The target is prostamide/prostaglandin F synthase from Euechinoidea.

Target sequence: MESSCNLSNNRVTNVQTGETITLSSLWEEGACVIQFLRRFGCPICRMGARDITHLKPRLDAANVRLVAIGQEETGAKEFIESGFWTGDLFIDQQKKTYGDLKYKRYNFLTIMANLMCKMTREAVSKATSEGITGNMTGDALQMGGTLVIDKGGKVLLDFKQETPADSVPLDRVLHVLGIGRQSRTLSVESR

Starting minibinder sequence: DSLLNEFFDEAIIEFLLKELEFMFENGLATEDEVQAFIAYLEEQDPEMAEAFRELYEEFKRRMAQ

Predicted complex (target, then binder):
């Protein structure tokens, strides 16, 4: 999507504070990176969330907010306590925002094909080698994504997952925000 | 030993078993859908179809406990 105007009045609830806000408040003061999580219990989703938090020092230095949004409160506190996410976490309890973003929702056959594919198997093996475990929370059929929005609501990057293992290139996030290139250093350190 | 273990290491097997468990427990999967998926795999890769069939038998064994 080219503009965030159809998202502006969507409401999300902060897991830590219980406060409900409109999405547009996230980009009133500056640019925002929003990680839309597939499900809290998925090991590869946990690995992806942790990896994007490695950008936080650089995002903070540029006054760019980093937040995550999930679809349901179940498992959210455990997700934070396990250390996969260190920033603000919100819940889209009305389950409206993922549809407005046109994130994919698969049927059983398609999700199984995507779970068994080589990319997913490699991601699971990597998460396992790093000691990342999962649990039974979340909607297995729903895909997520990453949205980068400039101050005032202009969409700079709209990444929609095609598979559960699909993740936004972190150097692309930095690039659209105008934050200096360190692609070789970033790929080594952002693991 | 088996095609399941030739195609997938233990981490992948456990991952797939938990995903199957989730989908059945939440009404996101049916026996008919599983059989349709197996038939799809038979047309693409018969050895993968057999590996998945072995995985599904293990899933059913665990759910019966």
């Amino acid at each position: 999507m080219e503009s965030s105007c159809n998202l502006s009045n969507n409401r999300v609830t902060n897991v830590q504070t219980g406060e409900t806000i409109t999405l547009s408040s996230l980009w009133e003061e500056g640019a925002c990176v929003i990680q839309f999580l597939r499900r809290f219990g998925c090991p590869i989703c946990r690995m992806g969330a942790r990896d994007i938090t490695h950008l936080k020092p650089r995002l903070d230095a540029a006054n760019v907010r980093l937040v995550a949004i999930g679809q349901e409160e179940t498992g959210a506190k455990e997700f934070i306590e396990s250390g996969f996410w260190t920033g603000d976490l919100f819940i889209d309890q009305q389950k409206k925002t993922y549809g407005d973003l046109k994130y994919k929702r698969y049927n059983f056959l398609t999700i199984m094909a995507n779970l068994m594919c080589k990319m997913t198997r490699e991601a699971v093996s990597k998460a396992t080698s790093e000691g990342i475990t999962g649990n039974m929370t979340g909607d297995a059929l729903q895909m997520g994504g990453t949205l980068v929005i400039d101050k005032g609501g202009k969409v700079l990057l709209d990444f929609k997952q095609e598979t559960p293992a699909d993740s936004v290139p972190l150097d692309r996030v930095l690039h659209v925000l105008g934050i200096g290139r360190q692609s070789r250093t970033l790929s080594v350190e952002s693991r | 030993d088996s095609l399941l273990n030739e195609f997938f290491d233990e981490a992948i097997i456990e991952f797939l078993l938990k995903e199957l468990e989730f989908m059945f427990e939440n009404g996101l999967a049916t026996e008919d859908e599983v059989q349709a998926f197996i038939a799809y795999l038979e047309e693409q890769d018969p050895e993968m179809a057999e590996a998945f069939r072995e995985l599904y038998e293990e899933f059913k064994r665990r759910m019966a406990q």

All structures and binding changes here are computed predictions, not laboratory measurements.

## Mutant 1

What does L16M+E19Q do to the starting binder, our first template?

It is predicted to impair binding severely. In the template, Leu16 rests on target Leu115 and Met116, and Glu19 forms salt bridges with target Arg38 and Arg39. Neutral glutamine cannot pair those charges, a plausible cause, but the mutant cannot be placed reliably and neither substitution is tested alone.

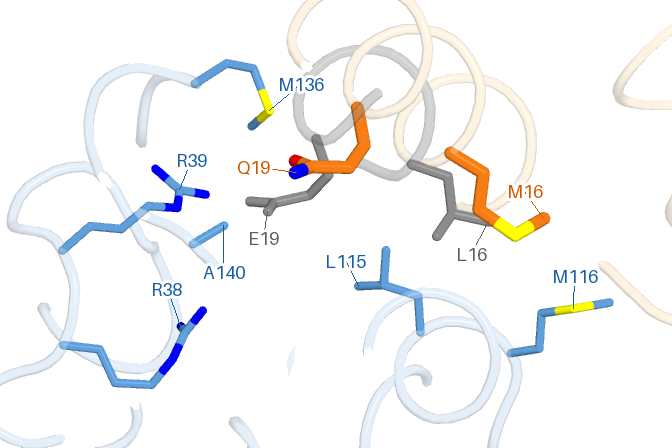
E19Q and L16M near target Arg38, Arg39, Leu115 and Met116, with old side chains gray, new ones orange and target residues blue. These views use one predicted model apiece and draw its polar contacts as dashes; the text follows the consensus of the predictions, so the two can differ.

## Mutant 2

How does F37Q fare?

The calculation strongly disfavors it. Phe37, in the binder's third helix, covers target Leu109, Met112, Ala113 and Met116, whereas glutamine reaches only Leu109. A polar amide probably suits this greasy patch poorly. Binder Glu19 also loses its salt bridge to target Arg38.

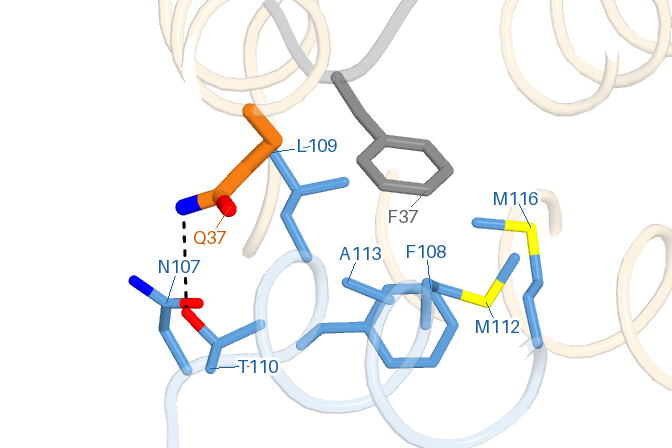
F37Q beside target Leu109, Met112, Ala113 and Met116.

## Mutant 3

What follows from F7I+A29G?

The pair is predicted to improve binding and becomes the template. Binder position 7 has no lasting target contact before or after, and glycine at loop position 29 nearly lets go of target Phe108. Meanwhile, binder Phe24 and Tyr40 gain contacts with target Phe108 and Leu109, respectively. The binder may settle differently, through either substitution.

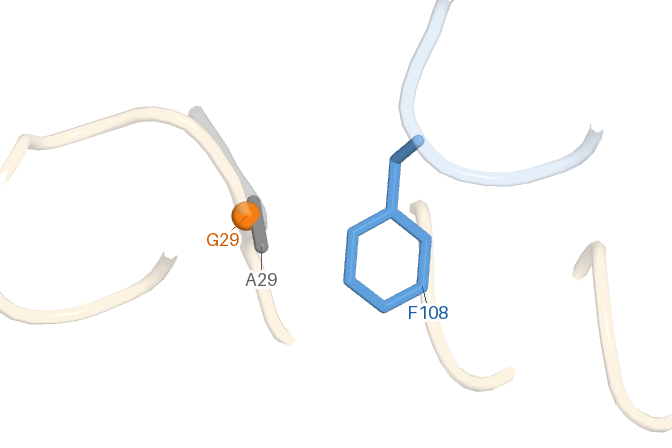
A29G beside target Phe108.

## Mutant 4

How does V34W+F52V compare with this template?

It is disfavored by the calculation. Tryptophan at 34 adds target Met112 to its Phe108 contact, but valine at 52 gives up Met112 and keeps only target Met116. Binder Met23 also leaves Met112, and the recent Phe24 and Tyr40 contacts vanish. Shifting bulk between helices may disturb the surrounding packing.

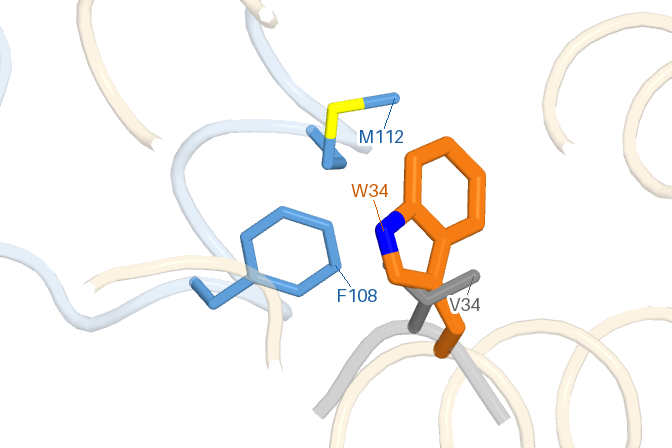
V34W with target Phe108 and Met112.

## Mutant 5

What happens with F22I, in the binder's second helix?

The calculation favors it, and it is carried forward. Phe22 lies along the target loop from Met136 to Ala140, while isoleucine touches only Met136. Binder Phe24 also loses target Phe108. The contacts do not explain the gain, though the loop may accommodate a smaller side chain more easily.

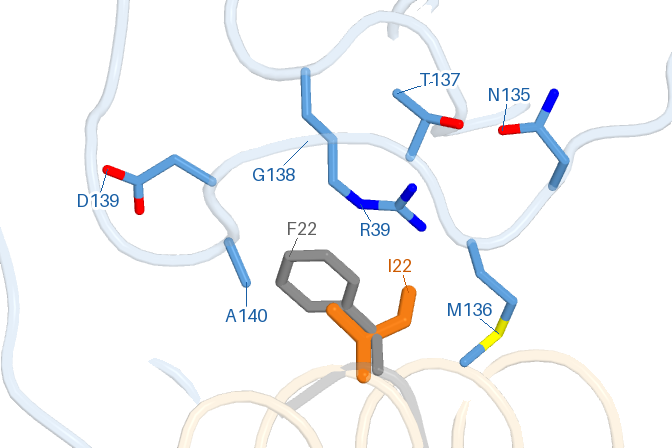
F22I near target Arg39 and the loop from Asn135 to Ala140.

## Mutant 6

What is the effect of I12Q+M23Y?

Predicted binding is about unchanged, so the template stays. Gln12 keeps isoleucine's contacts with target Arg121 and Val124, adding hydrogen bonds to the target's Arg121 backbone and Ser125. Tyr23 keeps methionine's partners and adds target Leu115, Ala140 and Leu141. The cost of taking polar groups out of water may offset these additions.

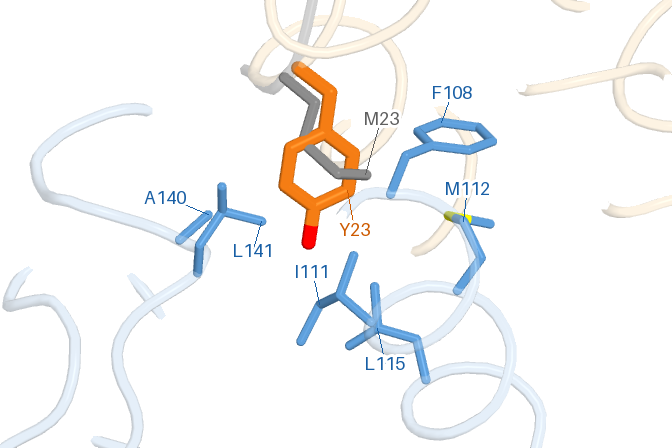
M23Y among target Phe108, Ile111, Met112, Leu115, Ala140 and Leu141.

## Mutant 7

How does the binder respond to L16F+F37W?

These substitutions are predicted to impair binding. Phe16 trades target Leu115 for Arg121, while Trp37 meets the same residues as phenylalanine. Binder Phe8, Met23 and Tyr40 lose target Met116, Met112 and Leu109, respectively, suggesting that the added bulk displaces neighbors.

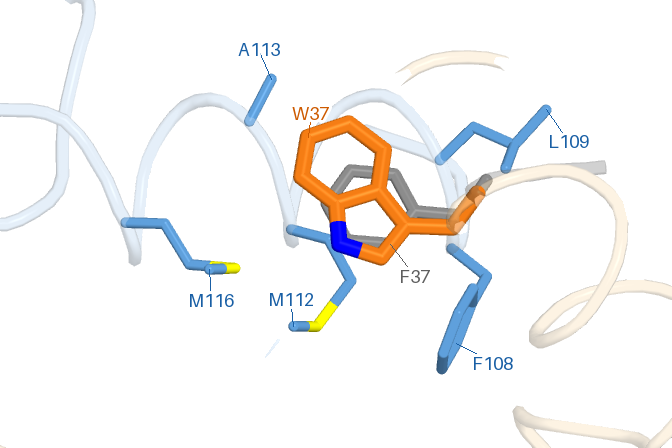
F37W beside target Leu109, Met112, Ala113 and Met116.

## Mutant 8

What comes of A11L+F15N?

It is heavily disfavored by the calculation. The template's Ala11 touches target Thr128, and its Phe15 sits among target Pro43, Leu115, Thr120 and Val124. Asparagine may leave that largely nonpolar site unfilled, or leucine may crowd Thr128. No dependable model of the complex emerges to settle it.

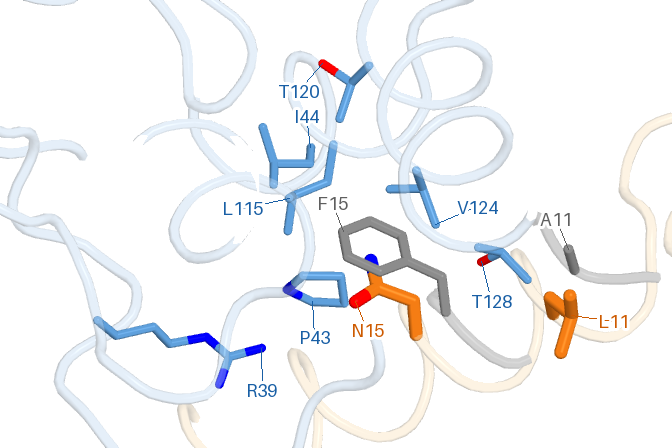
F15N and A11L near target Pro43, Leu115, Thr120, Val124 and Thr128.

## Mutant 9

And what of F15M+E21L?

This pair is predicted to impair binding. Met15 retains target Leu115 and Val124 but loses Pro43 and Thr120, while position 21 still touches target Met136. The ring's breadth may matter beyond its hydrophobicity, although Leu21 could share the blame.

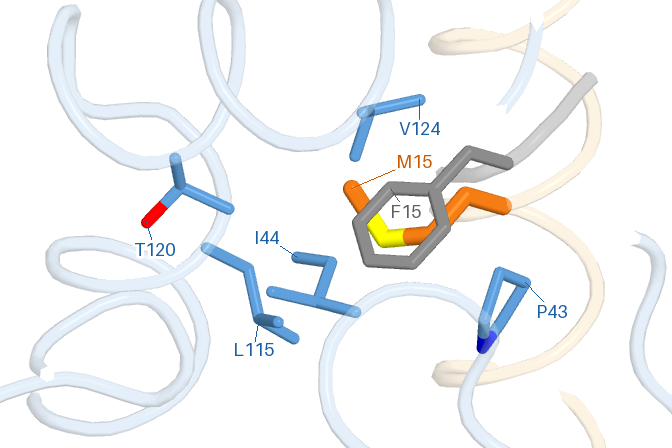
F15M among target Pro43, Leu115, Thr120 and Val124.

## Mutant 10

Where does L16F+G29L lead?

The calculation disfavors it sharply. Phe16 keeps target Leu115 and Met116 and adds Arg121, and Leu29 rests on target Phe108, which glycine only grazes. These gains leave the result unexplained. Crowding at 16 or strain in the binder's loop is possible.

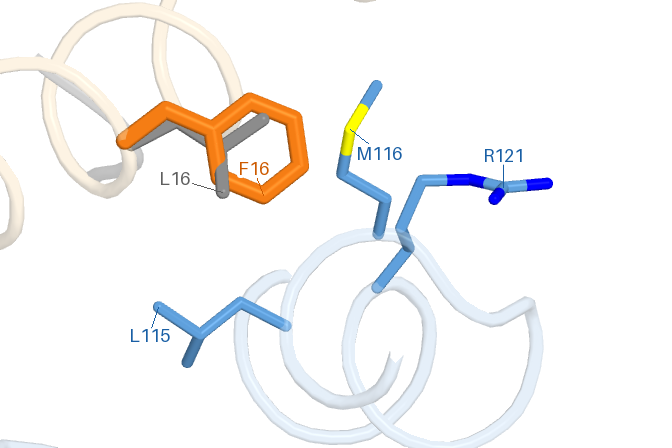
L16F with target Leu115, Met116 and Arg121.

## Mutant 11

What does F37L do?

The calculation is essentially indifferent, and the template keeps Phe37. Leucine holds target Leu109, Met112 and Met116, exchanging Ala113 for Phe108. Set beside glutamine, it suggests that this position needs hydrophobic coverage but can do without a ring.

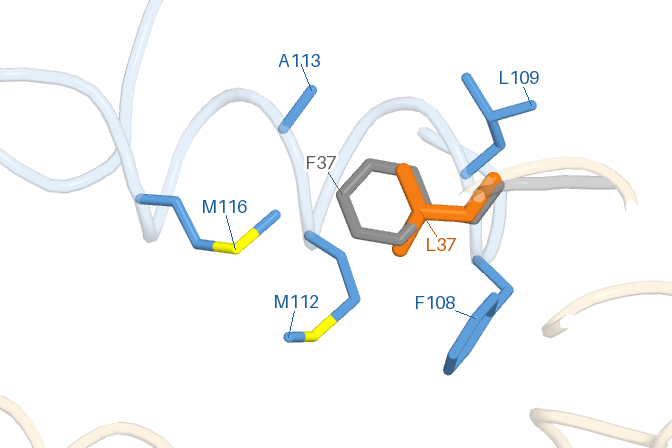
F37L beside target Phe108, Leu109, Met112, Ala113 and Met116.

## Mutant 12

How does D9T+K18L turn out?

Predicted binding stays level, and neither substitution is kept. Thr9 loses aspartate's faint touch on target Ser125. Leu18 lies against target Asn135 and Met136, where lysine only brushes Met136. The extra packing may be worth little, or the substitutions may cancel.

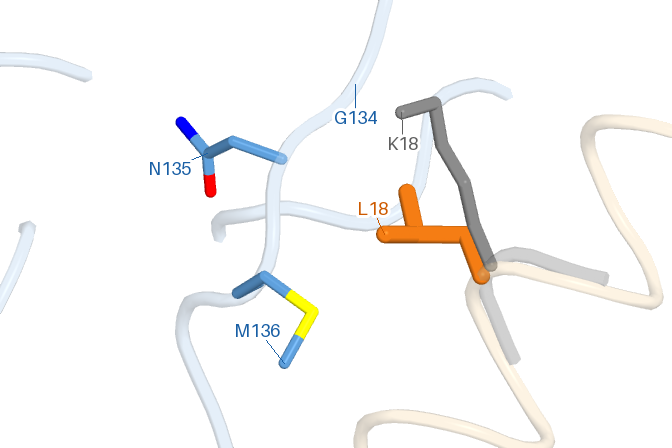
K18L near target Gly134, Asn135 and Met136.

## Mutant 13

What results from E21Y+L28D?

It is predicted to improve binding and becomes the template. Tyr21 keeps glutamate's contact with target Met136. Asp28 keeps leucine's contact with target Leu141, but brings a like charge near target Asp139. Elsewhere, binder Asp9 hydrogen-bonds to target Ser125, and binder Ile22 and Met23 reach target Arg39 and Ala140, respectively. These gains, or a ring against methionine, may outweigh the repulsion; neither substitution can be credited alone.

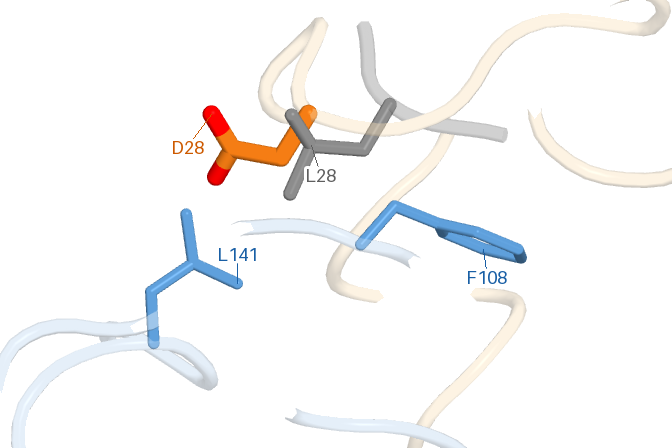
L28D with target Phe108 and Leu141.

## Mutant 14

How does T30S+E33K compare?

It is roughly neutral in the calculation and is not adopted. Binder loop position 30 makes no stable target contact either way, and position 33 leans on target Phe108 with either charge.

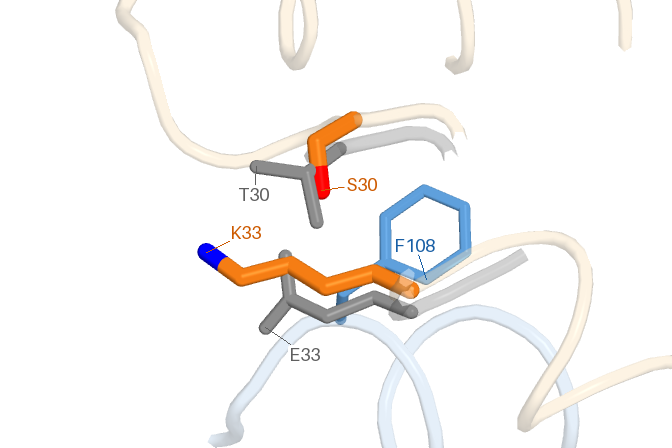
E33K and T30S with target Phe108.

## Mutant 15

What about E33K alone?

Predicted binding again holds steady, and the template stands. Lysine, like glutamate, contacts target Phe108, probably through its methylene groups, which would make the terminal charge unimportant.

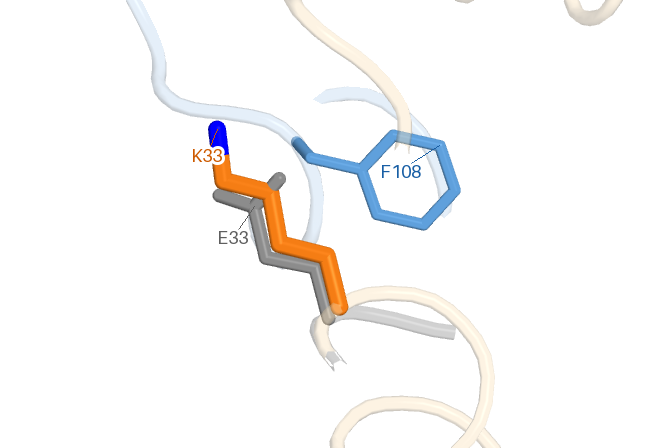
E33K beside target Phe108.

## Mutant 16

How does M23L fare?

The calculation neither favors nor disfavors it, so Met23 stays. Leucine meets the same target residues, Phe108, Ile111, Met112, Ala140 and Leu141, and appears to be an equivalent hydrophobic filler. Binder Asp9 loses its hydrogen bond to target Ser125 at no evident cost.

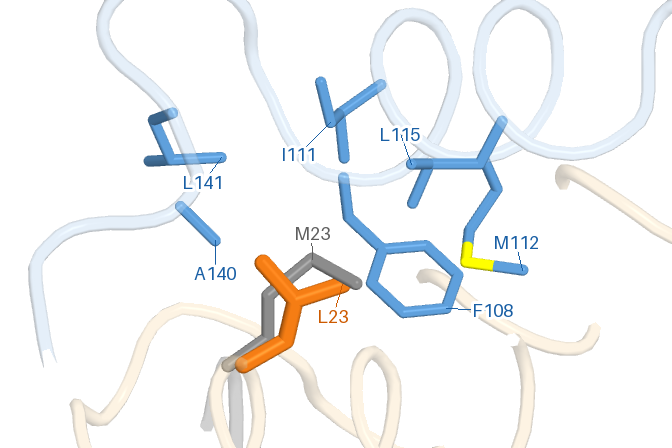
M23L among target Phe108, Ile111, Met112, Ala140 and Leu141.

## The resulting design

The best design carries F7I+E21Y+F22I+L28D+A29G. Together these are predicted to improve binding greatly over the start, with a confidently modelled interface.

Final sequence: DSLLNEIFDEAIIEFLLKELYIMFENGDGTEDEVQAFIAYLEEQDPEMAEAFRELYEEFKRRMAQ

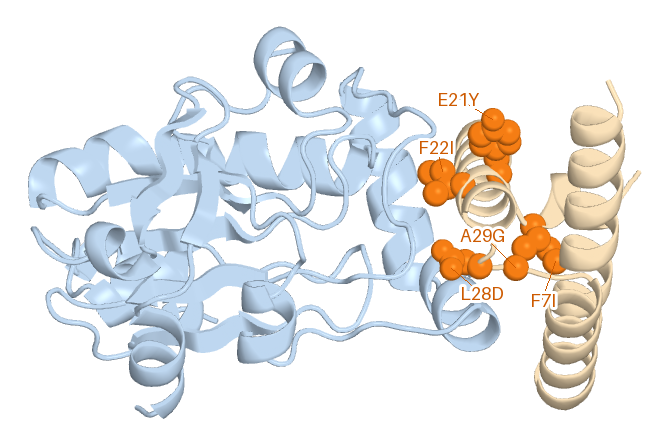
The final complex, with the target pale blue, the binder pale orange and side chains that differ from the start as orange spheres.

## What the target wants

The predictions favor hydrophobic coverage of the target's helical surface from Phe108 to Val124, centered on binder Phe15, Leu16, Leu20, Met23, Phe37 and Phe52. Leucine serves about equally at 23 or 37. Beside this patch, the best design keeps acidic Glu19 against target Arg38 and Arg39.

Near target Met136, the calculation prefers isoleucine to phenylalanine at binder position 22. Binder Tyr21 with Asp28, and Ile7 with Gly29, are favored as pairs, while position 33 accepts either charge.

The clearest thing to avoid is polar glutamine at 37. Paired substitutions also argue, less directly, against neutralizing Glu19, shrinking Phe15 or Phe52, and adding bulk at 16, 29 or 34. Extra contacts alone are a poor guide to predicted binding.